# Antibody variants against ACP phosphodiesterase

Target, ACP phosphodiesterase from Pseudomonadota: MNYLAHIYLARHSDDAMVGALLGDFVKVNAQAIYPPEVVQEIQLHRYIDSYTDSHPIVRSAVQLFGEGRRRYAGIVLDVFYDHLLSRRWAQYSSGPKAELIQRFYQAVAQYEPLLPERLRAMLPHMVAQDWLGSYEELASVELAVQRISQRLSRNGHLMREGLLDVRAHYDTLAAGFDQFFPQLIRFAEQKRSSMRLLPLIAEASE

Starting Fv, numbered sequentially along each chain: VH: QVQLVQSGAEVKKPGSSVKVSCKASGGSFSRYYMHWVRQAPGQGLEWIGRILALVDRTNYNQKFKGRATITADKSTSTAYMELSSLRSEDTAVYYCARGGWNVTDYLAYWGQGTLVTVSS VL: QIQLTQSPSSLSASVGDRVTITCSASSSVSYIYWYQQKPGKAPKAWIYYTDELASGVPSRFSGSGSGTDYTLTISSLQPEDFATYYCQQYYGNQFTFGGGTKVEIK

Structure prediction before any mutation:
Amino acid sequence: MNYLAHIYLARHSDDAMVGALLGDFVKVNAQAIYPPEVVQEIQLHRYIDSYTDSHPIVRSAVQLFGEGRRRYAGIVLDVFYDHLLSRRWAQYSSGPKAELIQRFYQAVAQYEPLLPERLRAMLPHMVAQDWLGSYEELASVELAVQRISQRLSRNGHLMREGLLDVRAHYDTLAAGFDQFFPQLIRFAEQKRSSMRLLPLIAEASE
Amino acid sequence: QVQLVQSGAEVKKPGSSVKVSCKASGGSFSRYYMHWVRQAPGQGLEWIGRILALVDRTNYNQKFKGRATITADKSTSTAYMELSSLRSEDTAVYYCARGGWNVTDYLAYWGQGTLVTVSS
Amino acid sequence: QIQLTQSPSSLSASVGDRVTITCSASSSVSYIYWYQQKPGKAPKAWIYYTDELASGVPSRFSGSGSGTDYTLTISSLQPEDFATYYCQQYYGNQFTFGGGTKVEIK
Repeated sequence: MNYLAHIYLARHSDDAMVGALLGDFVKVNAQAIYPPEVVQEIQLHRYIDSYTDSHPIVRSAVQLFGEGRRRYAGIVLDVFYDHLLSRRWAQYSSGPKAELIQRFYQAVAQYEPLLPERLRAMLPHMVAQDWLGSYEELASVELAVQRISQRLSRNGHLMREGLLDVRAHYDTLAAGFDQFFPQLIRFAEQKRSSMRLLPLIAEASE
Repeated sequence: QVQLVQSGAEVKKPGSSVKVSCKASGGSFSRYYMHWVRQAPGQGLEWIGRILALVDRTNYNQKFKGRATITADKSTSTAYMELSSLRSEDTAVYYCARGGWNVTDYLAYWGQGTLVTVSS
Repeated sequence: QIQLTQSPSSLSASVGDRVTITCSASSSVSYIYWYQQKPGKAPKAWIYYTDELASGVPSRFSGSGSGTDYTLTISSLQPEDFATYYCQQYYGNQFTFGGGTKVEIK
């Protein structure tokens, strides 16, 4: 999943939303740096991505991409799912998307001194250009895929060409998201609950 | 082991302010929320607010927004709660409390309490 | 803001009795936390995540519930269980407590 979907799944807490963003940037030693709720959500981010990547609906969506582009389809789909979530916001939230996004921007700004350097460099652009608020337009998905593809050492054009597959199969992919995303919501809620038990067990054994 | 030691009892006049302190020992200070909770005589528990000293993040009960100020000093591992424009109904025992290692939604460790009496 | 209503406000029971305390939320919550407070003392963390006992809490205590309705149960009341019990929830950066249930031993 990409930024908006991860933040949505963590919407119960500002600290959780910070952790959800950090999951793409923090690799090791998070518990030495961040408060417990942030650390938990960094770990949940990985479980959410693993669940998404292994899900039958998402695997079927990958097969709609041209054979040479399937390796990058998961990344393209993650961004595209933020677009679908944006267009379906009222189905998944009773509150305005803009209010959640502003809560998130304010919360991340408080963590600025602790953010990894790559995220600190990116965050002013994300906020000023309102990346999370812009996904309703497919053109914004294209810009996001372009930014991501520029970080690849090679084959960035294959990732960008995956947008042709998205356009060709838009309705099929959207129908798949409508079945998949409610299942992801339930998984994230259940997994978060079980993770809170695991840290308590570790604390007790120390 | 985590221990929270609060400042002594205070007697205040209506309209004045009080600042209660809470010194933490035996654990990490800045990465855990410190909460303030009060209890009027014969009454229940009422949450005032919390601070995460690591990034100076605060949240307040809306009832106290504008009157309560929660601060922290990382160098002394001490949290503070200041309540202004005191009234007789602010007479209560004021507790500090800290969350657990991996459970931020509950108050695992409590200070001994500080009685604040507001009378003319 | 979510309100918690505890019932009953007080009760008297005999040693060995099964005691049940309820906590009702004004809207759905994910978890309820319970605290025990004895007269003149600070509260103690008692039950977290609805049904997990804090360290040192006797196994005669249990918690259950979901959505808006939660309970704390003492299967066989003991003299040391005389206390006031508070429920608590967290949502939207706000913490709220129930009004408390005072348990007295006959």

All structures and effects on binding described here were computed, not measured.

1. The first variant carried heavy-chain R31->A/N102->Y. R31 in CDR-H1 had hydrogen-bonded to the backbone of target Q31 and Y34, while N102 in CDR-H3 had grazed target Q40, P199 and L200. Predicted binding after the swaps was far weaker. The complex could not be modelled reliably, so neither the missing arginine nor the added bulk could be singled out.

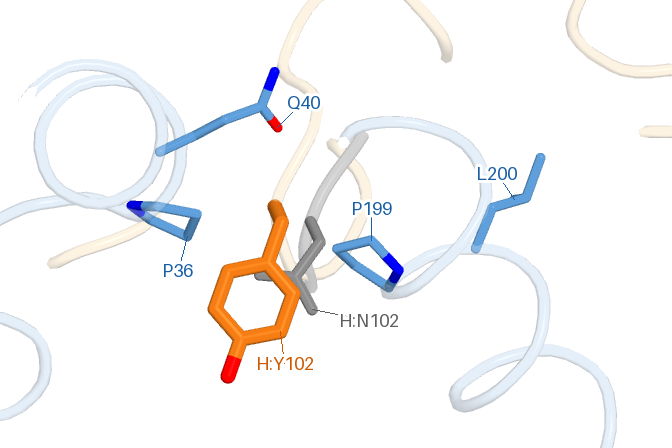
Heavy-chain N102->Y, with the old side chain gray, the new one orange, and target P36, Q40, P199 and L200 blue. Here and below, any dashes link polar atoms that lie close in one sampled model; the discussion ignores those that don't recur across predictions.

2. Heavy-chain R31->T/N102->G replaced the same backbone-binding arginine and lightly engaged asparagine. After these swaps, the computed affinity was much lower, again without a dependable structure. Threonine may have been too short to reach the target, or glycine may have loosened CDR-H3.

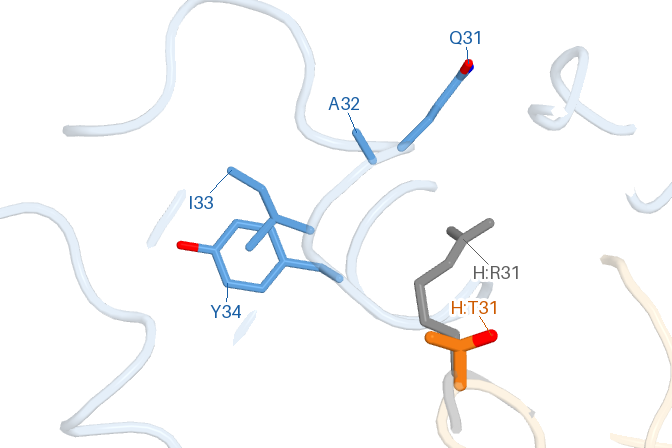
Heavy-chain R31->T beside target Q31, A32, I33 and Y34.

3. Heavy-chain D105->Y changed a CDR-H3 aspartate that had formed a salt bridge with target R196 but also lay near target E37. With the swap, the predicted affinity rose, and this variant became the parent sequence. Y105 rested against target S13 and E37, hydrogen-bonding to S13 and, through its backbone, to E37. Relief of the repulsion between acids, plus the ring's packing, probably outweighed losing the salt bridge and a contact between light-chain E52 and target L197.

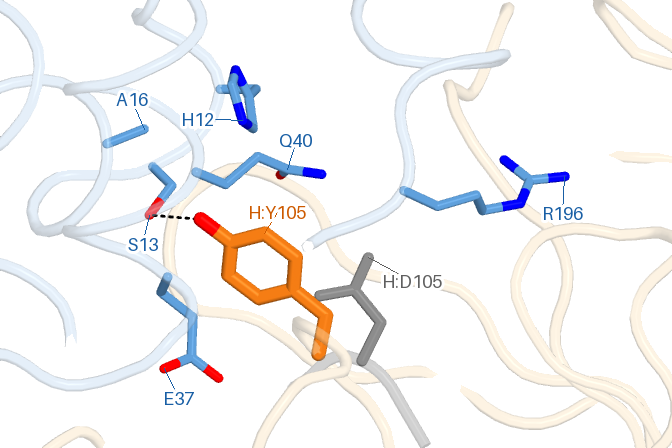
Heavy-chain D105->Y among target H12, S13, E37 and R196.

4. Next came heavy-chain R57->Y/V103->I. R57 in CDR-H2 had formed salt bridges with target D14 and D15 and hydrogen-bonded to target Q110; V103 in CDR-H3 had only brushed target P36. Binding after the swaps was predicted to be far weaker. No trustworthy arrangement emerged, but removing a positive charge beside the aspartates seemed the likelier cause.

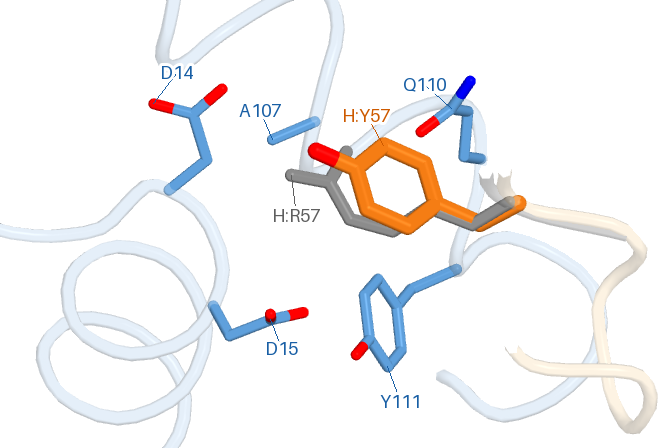
Heavy-chain R57->Y, overlaid on the parent's pose, near target D14, D15 and Q110.

5. This variant combined heavy-chain R31->M/light-chain D51->E. R31 had bonded to the backbone of target Q31, and D51 in CDR-L2 had scarcely reached target R196. After the swaps, the modelled affinity was about the same, and the parent sequence was kept. M31 lay against target I33 and Y34, while E51 held no lasting contact. Light-chain E52 regained target L197, and heavy-chain S28 lost its bond to target E203. Packing by a long side chain may have substituted for the arginine's hydrogen bond.

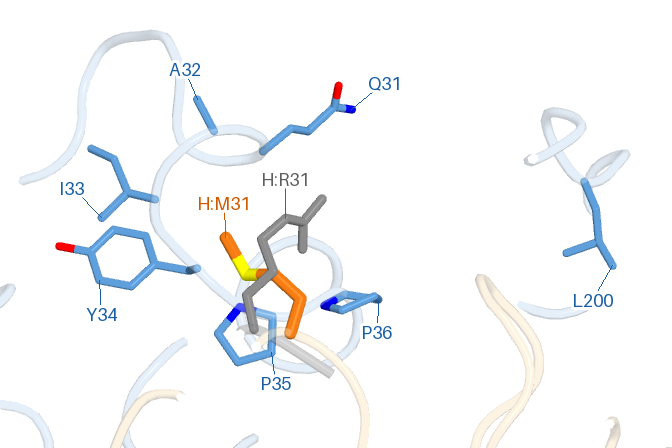
Heavy-chain R31->M alongside target Q31, I33 and Y34.

6. Heavy-chain R57->H/light-chain Y91->R altered the arginine paired with target D14 and D15 and a CDR-L3 tyrosine resting on target H12. With these swaps, the predicted affinity fell sharply. The new contacts were uncertain. Histidine, shorter and mostly neutral, would be a poor partner for the acids, though losing the tyrosine ring could also have mattered.

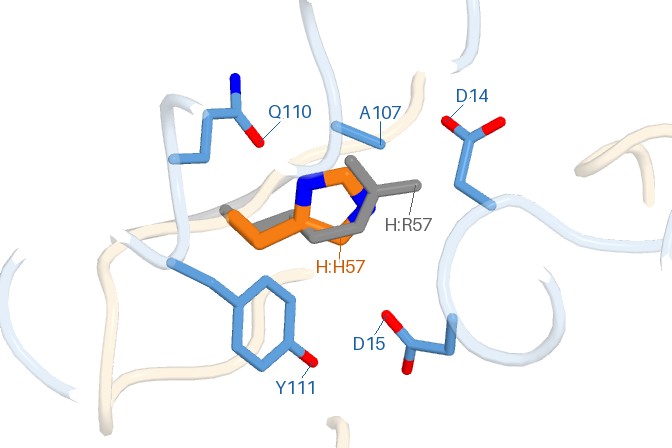
Heavy-chain R57->H facing target D14, D15 and Q110.

7. Heavy-chain S28->T/V103->I followed. S28 in CDR-H1 had bonded through its backbone to target E203 and A204 and touched target E206; V103 had skimmed target P36. Computed binding after the swaps was weaker. T28 bonded to the A204 backbone and still touched E206, but the E203 bond was gone, and I103 had no stable partner. Threonine's branch may have disturbed the fit to the target's tail, although neither swap was tested alone.

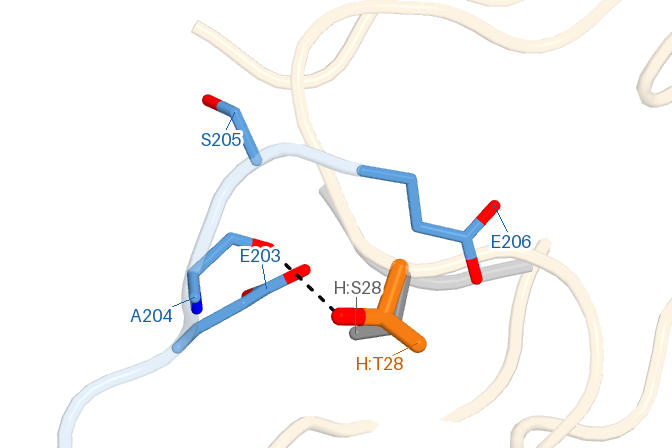
Heavy-chain S28->T beside target E203, A204, S205 and E206.

8. Heavy-chain W101->H/light-chain E52->N replaced a CDR-H3 tryptophan lying against target L200 and E203 and a CDR-L2 glutamate salt-bridged to target R196. After the swaps, the predicted affinity was much higher, and both entered the parent sequence. H101 hydrogen-bonded to the backbone of target I201 and contacted A202 and E203, while N52 hydrogen-bonded to R196. Bonds also appeared from heavy-chain S77 to target E206 and from light-chain Y31 to target Q40. A smaller, polar ring plausibly suited the tail's exposed backbone, but the swaps' contributions could not be separated.

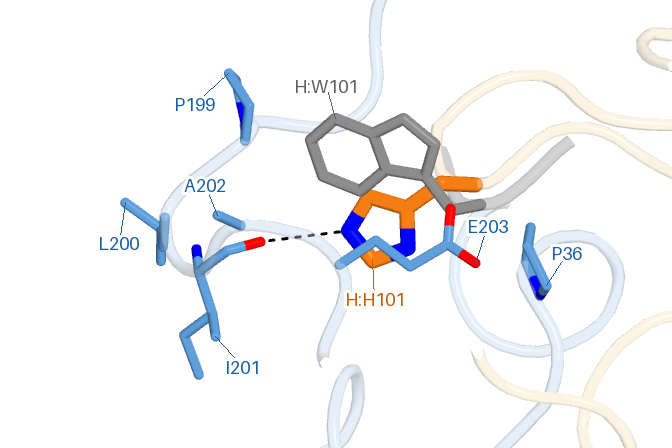
Heavy-chain W101->H with target L200, I201, A202 and E203.

9. Heavy-chain R57->Q changed only the arginine that engaged target D14, D15 and Q110. With this swap, the modelled affinity fell steeply. Q57 was left with a hydrogen bond to D15, and heavy-chain S77 let go of target E206; a new bond from light-chain Y31 to the backbone of target S193 did not compensate. The acidic patch apparently needed arginine's charge and reach, consistent with the tyrosine and histidine variants.

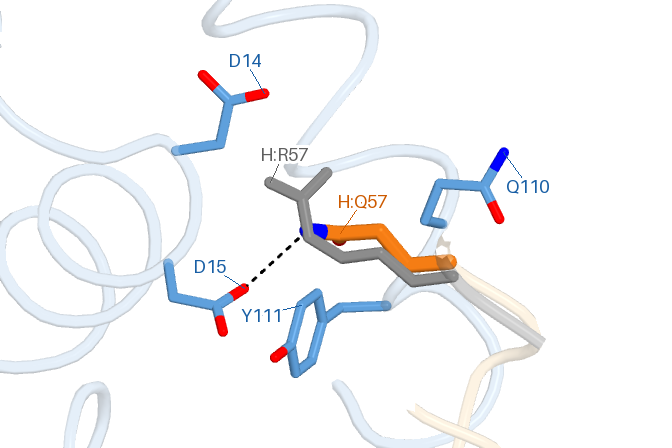
Heavy-chain R57->Q opposite target D14, D15, Q110 and Y111.

10. Heavy-chain V103->D/light-chain Y90->F changed a valine at the fringe of target P36 and L197 and a CDR-L3 tyrosine that touched and hydrogen-bonded to target S13. Predicted binding after the swaps was stronger, making this the parent sequence. F90 stayed against S13 without the bond, and D103 made no persistent contact. Heavy-chain S28 and S30 gained bonds to target E206, and heavy-chain L54 met target P35, while heavy-chain Y33, S77 and T104 lost contacts. The swapped residues' own contacts did not explain the gain; the loops may have settled differently.

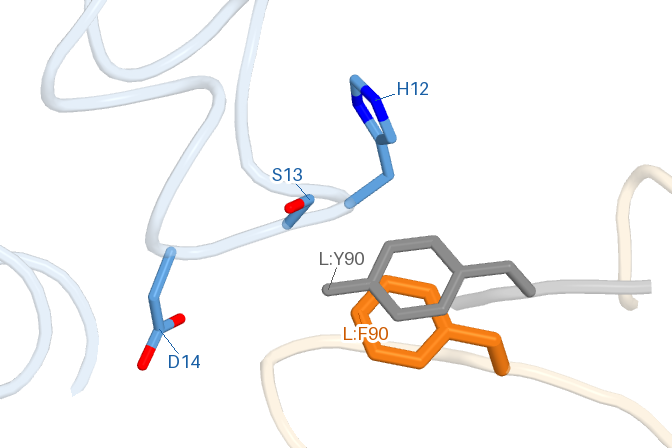
Light-chain Y90->F next to target H12, S13 and D14.

11. Heavy-chain R50->H/light-chain Y91->L replaced a CDR-H2 arginine salt-bridged to target D15 and the tyrosine against target H12. After the swaps, the expected affinity was far lower. The binder could not be placed with confidence, and loss of the charge, the aromatic face or both may have been responsible.

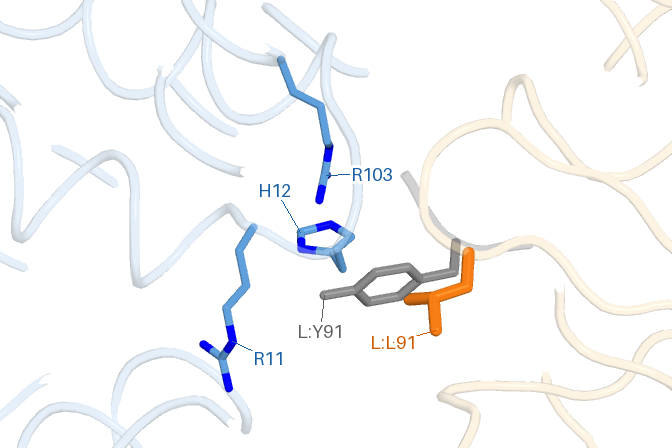
Light-chain Y91->L, overlaid on the parent's pose, near target R11, H12 and R103.

12. In heavy-chain S30->Y/R57->Y, the CDR-H1 serine had hydrogen-bonded to target E206, and the arginine had engaged target D15, A107 and Q110. With the swaps, the computed affinity dropped greatly. No reliable structure resulted. The outcome matched the other R57 replacements, though tyrosine at position 30 might also have crowded the target's tail.

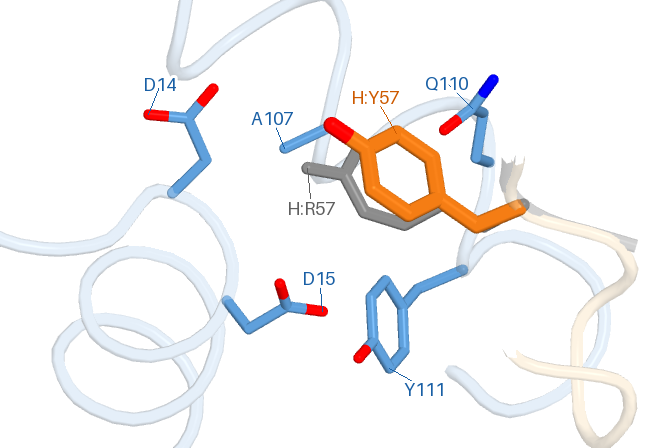
Heavy-chain R57->Y, overlaid on the parent's pose, with target D15, A107 and Q110.

13. Heavy-chain F29->Y/light-chain F90->Q changed a CDR-H1 residue whose backbone bonded to target E206 and the ring against target S13. Modelled binding after the swaps was about the same, so the parent sequence stood. Y29 kept the backbone bond, and Q90 bonded to the backbone of target H12, perhaps offsetting the lost packing.

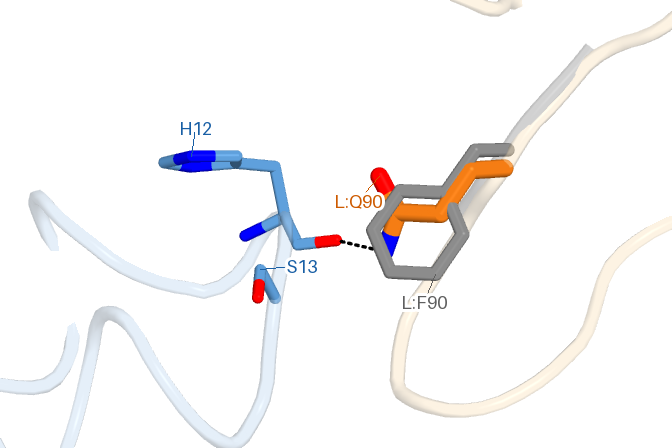
Light-chain F90->Q beside target H12 and S13.

14. Light-chain Y91->Q replaced only the tyrosine lying on target H12. After the swap, the predicted affinity was much lower. Q91 found no steady partner. Although heavy-chain V55 gained contact with target Y111, heavy-chain R50 lost its salt bridge to target D15, R57 its contact with target A107, and Y105 its bond to target H12. The ring probably helped seat both chains, which would also fit the arginine and leucine variants.

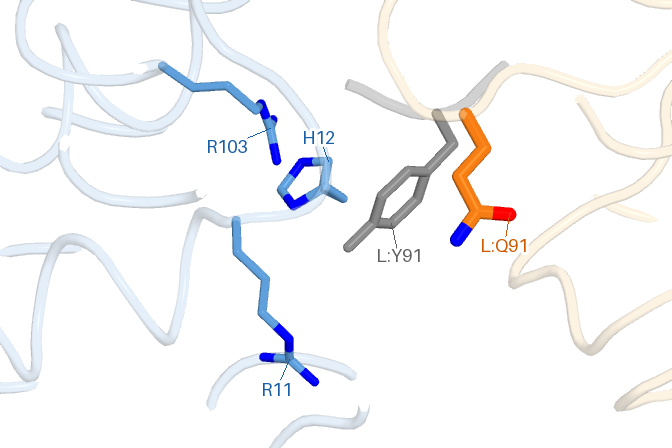
Light-chain Y91->Q near target R11, H12 and R103.

15. Heavy-chain R31->P/light-chain F90->Y replaced the arginine bonded to the backbone of target Q31 and A32 and restored tyrosine against target S13. With these swaps, the expected affinity fell markedly. Y90 still met S13, but P31 hardly reached target P35 and P36. Heavy-chain S28, F29 and S30 all lost bonds to target E206, despite gains at heavy-chain Y32 and V55. Since earlier parents had carried Y90, distortion of CDR-H1 by proline seemed the more likely cause.

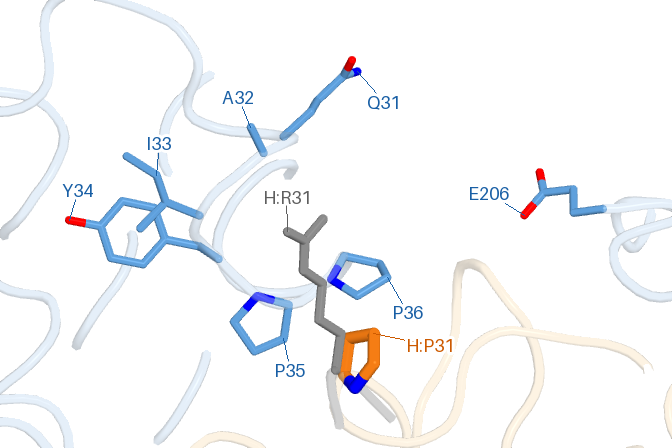
Heavy-chain R31->P with target Q31, A32, P35, P36 and E206.

16. Light-chain G92->S changed a CDR-L3 glycine that made backbone-to-backbone bonds with target H12 and D14. Predicted binding after the swap was weaker. S92 kept the H12 bond and added one to target R103, but lost the D14 bond; heavy-chain R57 and Y105 also lost packing against target A107 and S13, respectively. Glycine probably allowed a loop shape that serine could not easily match.

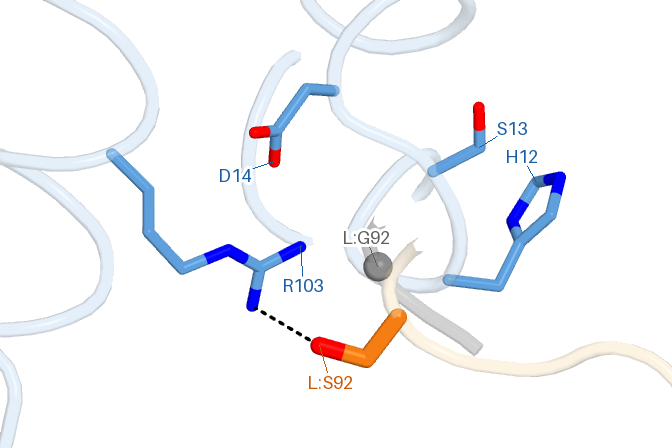
Light-chain G92->S beside target H12, S13, D14 and R103.

The best design overall was variant 10, carrying heavy-chain W101->H/V103->D/D105->Y and light-chain E52->N/Y90->F. It was predicted to bind far more strongly than the start, with a confidently modelled interface.

Its sequence: VH: QVQLVQSGAEVKKPGSSVKVSCKASGGSFSRYYMHWVRQAPGQGLEWIGRILALVDRTNYNQKFKGRATITADKSTSTAYMELSSLRSEDTAVYYCARGGHNDTYYLAYWGQGTLVTVSS VL: QIQLTQSPSSLSASVGDRVTITCSASSSVSYIYWYQQKPGKAPKAWIYYTDNLASGVPSRFSGSGSGTDYTLTISSLQPEDFATYYCQQFYGNQFTFGGGTKVEIK

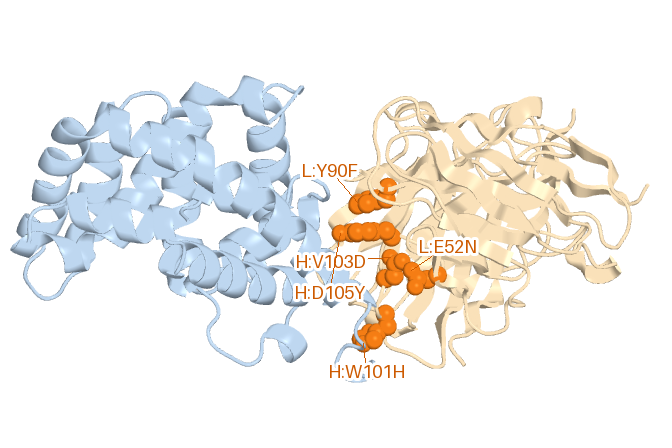
The final complex, with the target pale blue, the binder pale orange, and side chains that differ from the start as orange spheres.

The predictions favored positive charge facing target D14 and D15, supplied by heavy-chain R57 and, on less direct evidence, R50. Around target H12 and S13 they favored aromatic rings at light-chain 91 and heavy-chain 105, plus glycine at light-chain 92 for backbone pairing. The target's tail was held by heavy-chain H101 and residues 28 to 30, while heavy-chain L52, L54 and V55 covered the hydrophobic patch at target P35 and L114. Heavy-chain 31 seemed to need a long side chain, whereas light-chain 90 accepted a ring or glutamine.

The models argued against an acid at heavy-chain 105 beside target E37, against replacing heavy-chain R57, light-chain Y91 or light-chain G92, and, from paired swaps only, against short residues or proline at heavy-chain 31.